Scientist: The target is a DUF3304 domain-containing protein from Gammaproteobacteria. Its site mixes exposed aromatic rings with acidic and basic side chains, so how does a 75-residue minibinder cover the greasy parts while satisfying the charges?

The target sequence is MRKSLPVLVFDAIWTLLPRWGRWLAGALLVGYLVWFLAIKESFGGAYLVLNNLMDRPISYVYVNGNMGPNAFAFDGFNAGGGKSAGPYDISGKTVTIEWELDMTRAQKEAGYRFEKHKVTLPMPERKQGDRYFYTLIMPNNEVQVRWSPEFGAFKDVIATYRTRKN

The starting binder is MVSKEQAKEIKEALRKYLKEEKGLDLSDDELLTPEALEDFSYEDFQDMLKEYGINLSQQDANQYYQEIRREVSKR

Backbone model:
Amino acid sequence: MRKSLPVLVFDAIWTLLPRWGRWLAGALLVGYLVWFLAIKESFGGAYLVLNNLMDRPISYVYVNGNMGPNAFAFDGFNAGGGKSAGPYDISGKTVTIEWELDMTRAQKEAGYRFEKHKVTLPMPERKQGDRYFYTLIMPNNEVQVRWSPEFGAFKDVIATYRTRKN
Amino acid sequence: MVSKEQAKEIKEALRKYLKEEKGLDLSDDELLTPEALEDFSYEDFQDMLKEYGINLSQQDANQYYQEIRREVSKR
């Protein structure tokens, strides 16, 4: 029997490696899953953009409590707004949109006053490169939201509401 | 950007406007309230600025009015 002491020590260390390897692999897997979940849901800041298809101006919008821009009323061709505010951290499984309707002079004379509105929606999926969070306020106080890498996220919807040629 | 001097001027114009149009003699703490500004639209703000000779760019006027609505919303 010719196993030297160095060979026996190596065999003992080797026998222990599967146990340490399993713990290390498990820790790395858990760490990867935590890191992956955190990275998947974290995209950095976002700029808030408001588009308005109502015939009333919008004094402000809040997106998860972050103040976005205001908007003029829809003019029958161009949506009001289109300015950006930010950057903000816009994350979570839901998004809460709050807005205030202003009034034109004609609307004020007709008896319209400020109106506050609030809705909570599912958070749309954010893709890599999305830096704008768009909020579209539609007639009857309906709301759509989209992530976008560029301006013009709601051009398709806005076009369907046009009542006049530019 | 609205200067401190313009902000003071706008506040005094708003106080005069509310007194003349609504008969309200308000303190500084009462000026930016839902009750005082219940029908004070952006177009009214623009008219007030013109009437009292306050020169703001459209961007500055719009931004300042948004701050007014923010303050009112906290109440």
């Amino acid at each position: 029997m010719r196993k030297s002491l160095p060979v026996l020590v190596f065999d003992a260390i080797w026998t222990l490696l599967p146990r340490w390897g399993r713990w290390l692999a498990g820790a790395l897997l858990v760490g990867y899953l935590v890191w992956f979940l955190a990275i998947k849901e974290s995209f950095g800041g976002a700029y808030l953009v408001l588009n308005n298809l109502m015939d009333r101006p919008i004094s402000y919008v809040y997106v998860n409590g972050n103040m976005g821009p205001n908007a003029f009323a829809f003019d029958g061709f161009n949506a009001g707004g289109g300015k950006s505010a930010g950057p903000y951290d816009i994350s979570g499984k839901t998004v809460t949109i709050e807005w205030e309707l202003d009034m034109t002079r004609a609307q004020k004379e007709a008896g319209y006053r400020f109106e506050k509105h609030k809705v909570t929606l599912p958070m749309p999926e954010r893709k890599q490169g999305d830096r704008y969070f768009y909020t579209l306020i539609m007639p009857n106080n309906e709301v759509q939201v989209r992530w976008s890498p560029e301006f013009g996220a709601f051009k398709d919807v806005i076009a369907t509401y046009r009542t006049r040629k530019n | 950007m609205v200067s401190k001097e313009q902000a003071k001027e706008i506040k005094e114009a708003l106080r005069k406007y509310l007194k003349e149009e609504k008969g309200l003699d308000l303190s500084d703490d009462e000026l930016l309230t839902p009750e005082a500004l219940e029908d004070f639209s952006y177009e009214d703000f623009q008219d007030m600025l013109k009437e009292y000779g306050i020169n703001l760019s459209q961007q500055d006027a719009n931004q300042y009015y948004q701050e007014i609505r923010r303050e009112v919303s906290k109440r």

Colleague: Every structure and binding outcome here is predicted, and none is measured. The binder's second helix and the loop before it meet the target's Arg105 and Lys108, while its third helix lies across the strand bearing Ser59 and Tyr60.

Scientist: In the second helix, Asp47 forms a salt bridge with target Arg105. Does changing Asp47 to Gln affect binding?

Colleague: It doesn't appear to in the prediction, so Asp stays. Gln hydrogen-bonds to Arg105 instead, and binder Glu43 loses its own bridge to that arginine. A neutral polar partner seems sufficient.

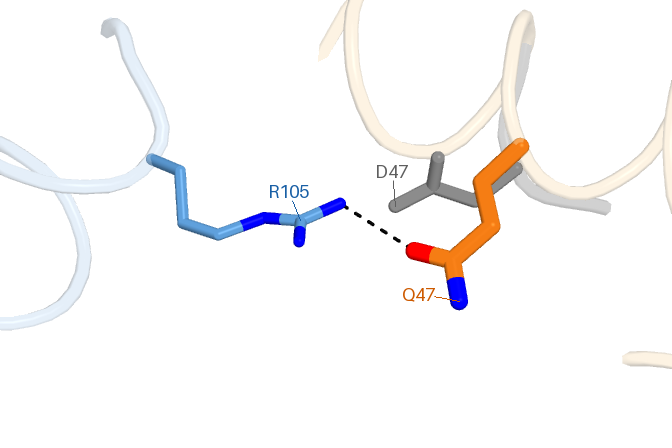
Asp47 to Gln beside target Arg105, with the old side chain gray, the new one orange and target residues blue. In every panel, a dashed line is a polar contact in that particular model; the text follows the consensus of the predictions, so the two can differ.

Scientist: Arg70, in the third helix, rests against target Met67. Would Arg70 to Tyr give the target a stronger partner?

Colleague: Yes, a stronger predicted partner, and it becomes the working design. The ring settles against target Tyr60 and Tyr62, an aromatic patch that probably suits it better than a flexible, charged chain.

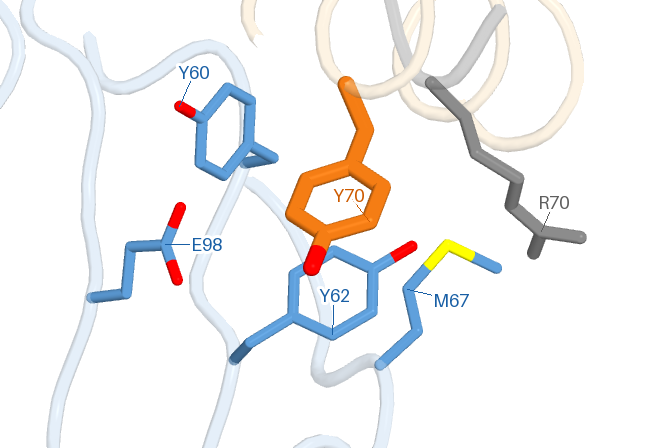
Arg70 to Tyr with target Tyr60, Tyr62, Met67 and Glu98.

Scientist: Glu43, in the second helix, touches target Thr104 and binds Arg105 through a salt bridge and a backbone hydrogen bond. Does Glu43 to Gln strengthen or weaken the complex?

Colleague: Neither, as modelled, so Glu remains. Gln lies against both residues and keeps the hydrogen bond, which may matter more than the charge.

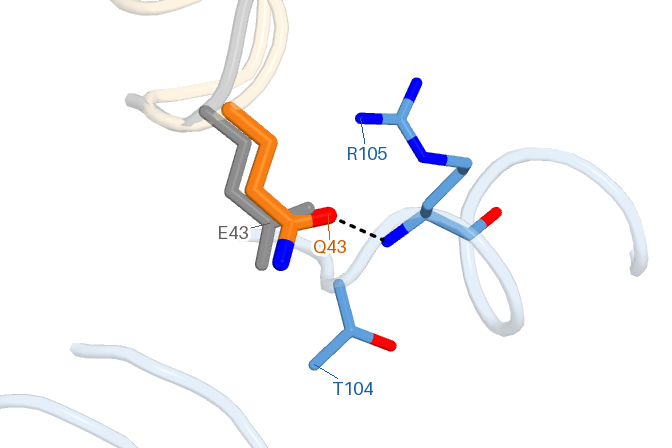
Glu43 to Gln with target Thr104 and Arg105.

Scientist: In the third helix, Tyr65 hydrogen-bonds to target Asp102, while Arg69 contacts Ser59, Tyr60 and Phe114 and pairs with Glu100. Tell me plainly whether Tyr65 to Arg with Arg69 to Ile helps or harms.

Colleague: It harms predicted binding greatly, and the pair is dropped. No reliable placement emerges. Ile cannot form the salt bridge, a plausible cost, but neither substitution can be blamed individually.

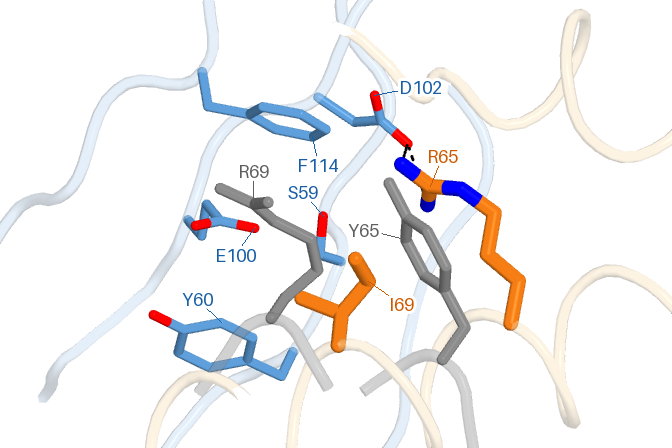
Tyr65 to Arg and Arg69 to Ile with target Ser59, Tyr60, Glu100, Asp102 and Phe114.

Scientist: Further along, Ser73 touches target Tyr60 and Lys116, its backbone hydrogen-bonding to the lysine. Does Ser73 to Asp compromise binding?

Colleague: Yes, severely in the prediction, so Ser stays. The binder's position becomes uncertain. Perhaps the added carboxylate is repelled by nearby target Glu100.

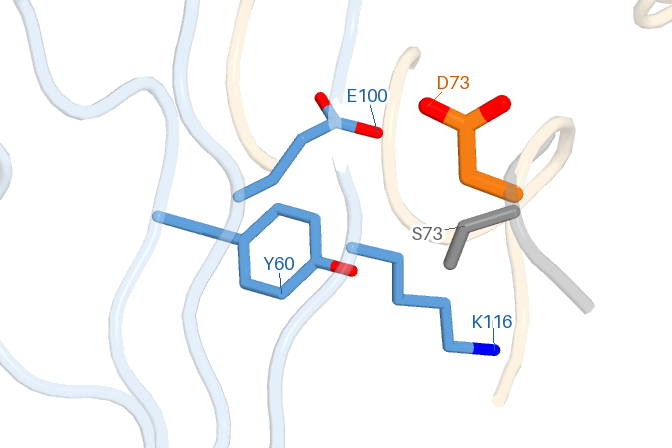
Ser73 to Asp, laid onto the earlier pose, with target Tyr60, Glu100 and Lys116.

Scientist: Gln66, also in the third helix, contacts target Tyr60, Met67, Pro69 and Asn70 and hydrogen-bonds to the Gly68 backbone. Does Gln66 to Ser affect binding?

Colleague: It seems to: predicted binding improves, and this is the new working design. Ser keeps the Tyr60 contact and hydrogen-bonds to the target backbone at Ser59. A short side chain may let the helix sit more snugly against the strand.

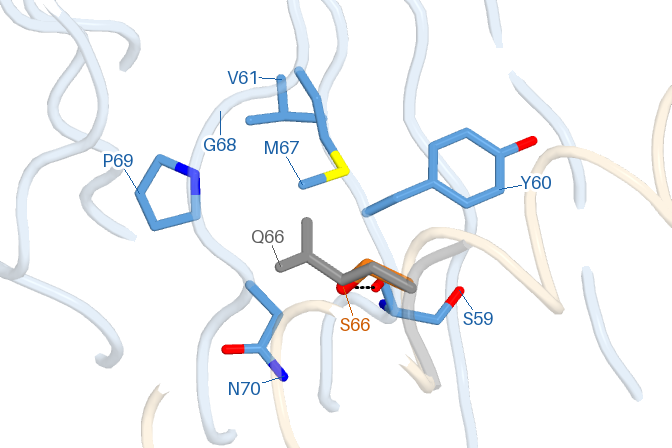
Gln66 to Ser with target Ser59, Tyr60, Met67, Gly68, Pro69 and Asn70.

Scientist: A turn earlier, Gln63 leans on target Met67. Could Gln63 to Leu make a stronger partner?

Colleague: No, an equivalent one is predicted, and Gln is kept. Leu meets the same methionine, apparently gaining nothing from being more hydrophobic.

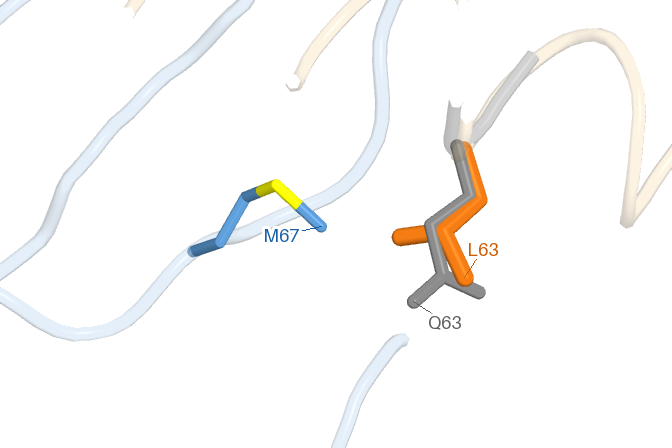
Gln63 to Leu beside target Met67.

Scientist: Tyr42, in the second helix, lies against target Phe72, and its backbone hydrogen-bonds to Asp102. Does Tyr42 to Gln strengthen or weaken the complex?

Colleague: The prediction says neither, so Tyr stays. The backbone bond survives while the Phe72 contact goes, suggesting the ring contributes little.

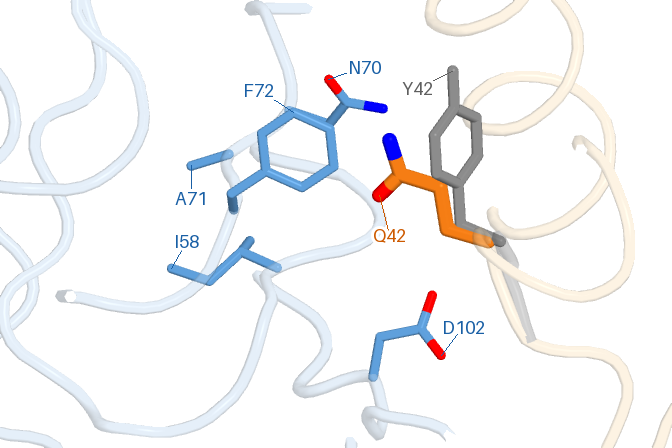
Tyr42 to Gln with target Asn70, Phe72 and Asp102.

Scientist: Ser66 meets target Ser59 and Tyr60, while Lys74, near the binder's end, has no lasting contact. Does Ser66 to Glu with Lys74 to Arg help or harm?

Colleague: It harms the modelled binding badly, leaving no trustworthy pose, and both are discarded. A longer, charged residue may fit poorly against the target backbone, though this step cannot separate the substitutions.

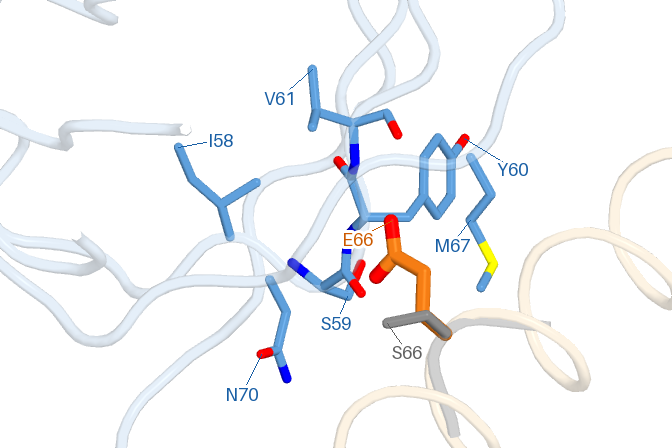
Ser66 to Glu, laid onto the earlier pose, with target Ser59, Tyr60, Met67 and Asn70.

Scientist: Back to Gln63 and its contact with target Met67. Does Gln63 to Ser compromise binding?

Colleague: No, it is predicted to match the working design, which stays unchanged. Ser only grazes Met67. With Gln, Leu and Ser performing alike, that contact looks dispensable.

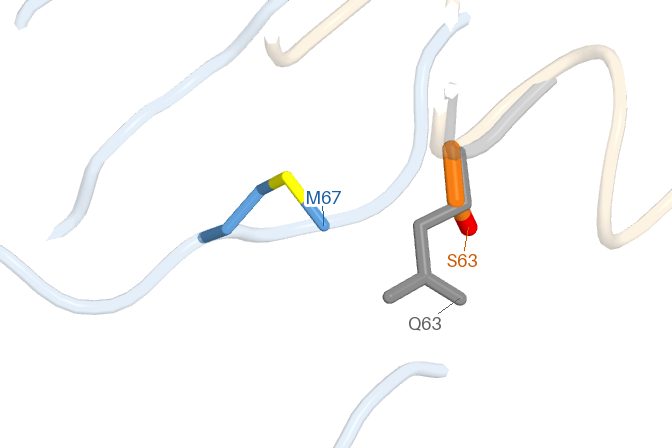
Gln63 to Ser beside target Met67.

Scientist: Ser66 has its hydrogen bond to the target's Ser59 backbone and touches Tyr60. Does Ser66 to Thr affect binding?

Colleague: It seems to: computed binding weakens, so Ser remains. Thr keeps both contacts and adds target Met67, but binder Asn62, Gln63 and Tyr65 each lose an interaction. The extra methyl may nudge the helix out of place.

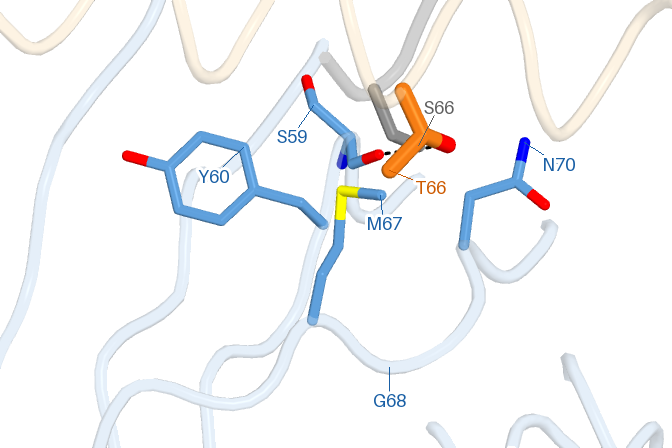
Ser66 to Thr with target Ser59, Tyr60, Met67 and Asn70.

Scientist: Lys74 still makes no consistent contact. Would Lys74 to Phe give the target a stronger partner?

Colleague: No, a weaker one is expected, and it is set aside. The ring merely brushes target Glu98, while polar contacts appear elsewhere, so the contacts don't explain the decline.

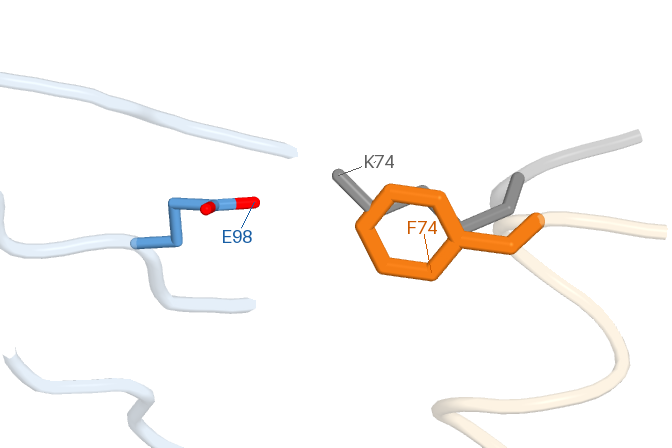
Lys74 to Phe near target Glu98.

Scientist: Loop residue Asp39 lies against target Lys108 and Arg113, its backbone hydrogen-bonding to Lys108. Does Asp39 to Leu, together with Lys74 to Gln at that free position, strengthen or weaken the complex?

Colleague: It strengthens the predicted complex, and both enter the working design. Leu keeps those contacts, perhaps suiting the hydrocarbon stems of the basic side chains. Gln74 hardly reaches target Glu98, though binder Tyr70 now rests against it. Either substitution could be responsible.

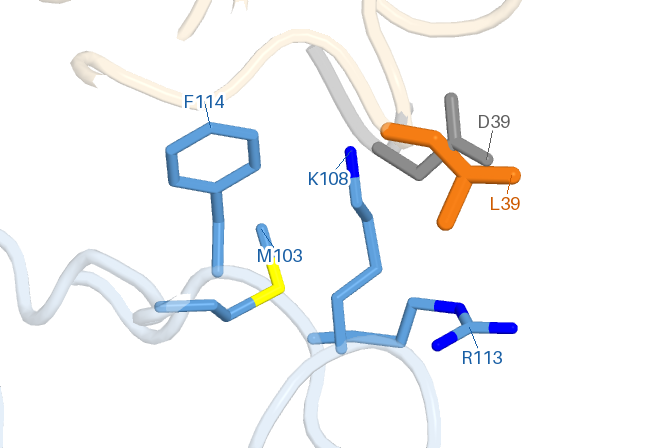
Asp39 to Leu with target Met103, Lys108, Arg113 and Phe114.

Scientist: Tyr70 now contacts target Tyr60 and Tyr62 and hydrogen-bonds to Glu98. Does returning Tyr70 to Arg help or harm?

Colleague: It harms predicted binding greatly, so Tyr stays. Arg hydrogen-bonds to Tyr62 and touches Met67 but gives up Tyr60 and Glu98, and other contacts along the helix disappear. The ring probably anchors this end.

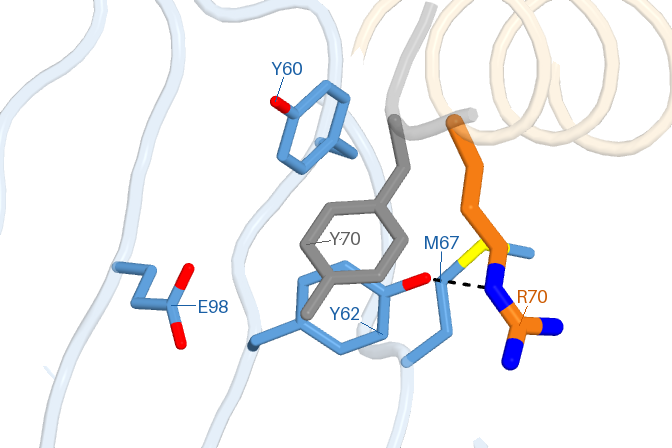
Tyr70 to Arg with target Tyr60, Tyr62, Met67 and Glu98.

Scientist: Loop residue Ser41 skims target Asp102, Met103, Lys108 and Phe114, and Ser66 sits against Ser59 and Tyr60. Does Ser41 to Phe with Ser66 to Phe compromise binding?

Colleague: Yes, drastically as modelled, with no dependable pose, so both serines remain. Crowding at position 66 would fit the Thr result, but Phe41 could also contribute.

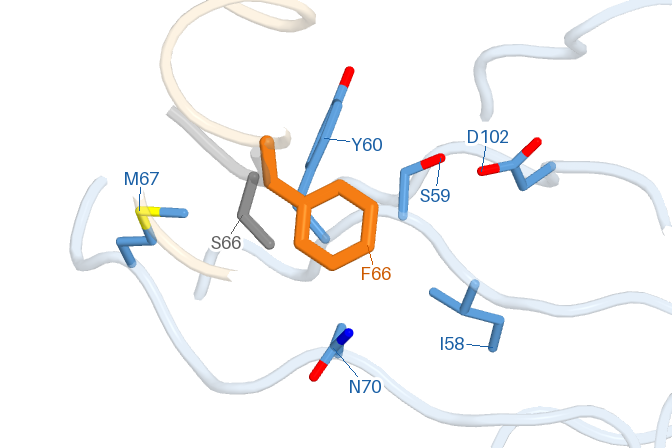
Ser66 to Phe with target Ser59, Tyr60, Met67 and Asn70.

Scientist: Which design comes out best?

Colleague: The one carrying Arg70 to Tyr, Gln66 to Ser, Asp39 to Leu and Lys74 to Gln. It is predicted to bind far better than the start, with a confidently modelled interface.

Its sequence is MVSKEQAKEIKEALRKYLKEEKGLDLSDDELLTPEALELFSYEDFQDMLKEYGINLSQQDANQYYSEIRYEVSQR

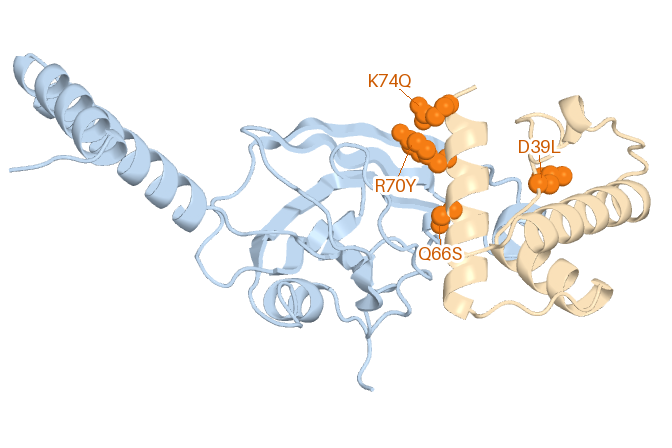
The final complex, with the target pale blue, the binder pale orange and side chains that differ from the start as orange spheres.

Scientist: So what does this target want from a binder?

Colleague: The predictions favor a close-fitting third helix, with tyrosine at 70 against target Tyr60 and Tyr62 and a small serine at 66 bonding to the Ser59 backbone. They support keeping Ser73 and, jointly, Tyr65 and Arg69, which meet target Asp102 and Glu100. Leu39 and Gln74 are favored as a pair. Binder positions 43 and 47 each tolerate a neutral polar partner for target Arg105, and 42 and 63 look permissive. The things to avoid are extra bulk at 66, arginine at 70, aspartate at 73 and phenylalanine at 74.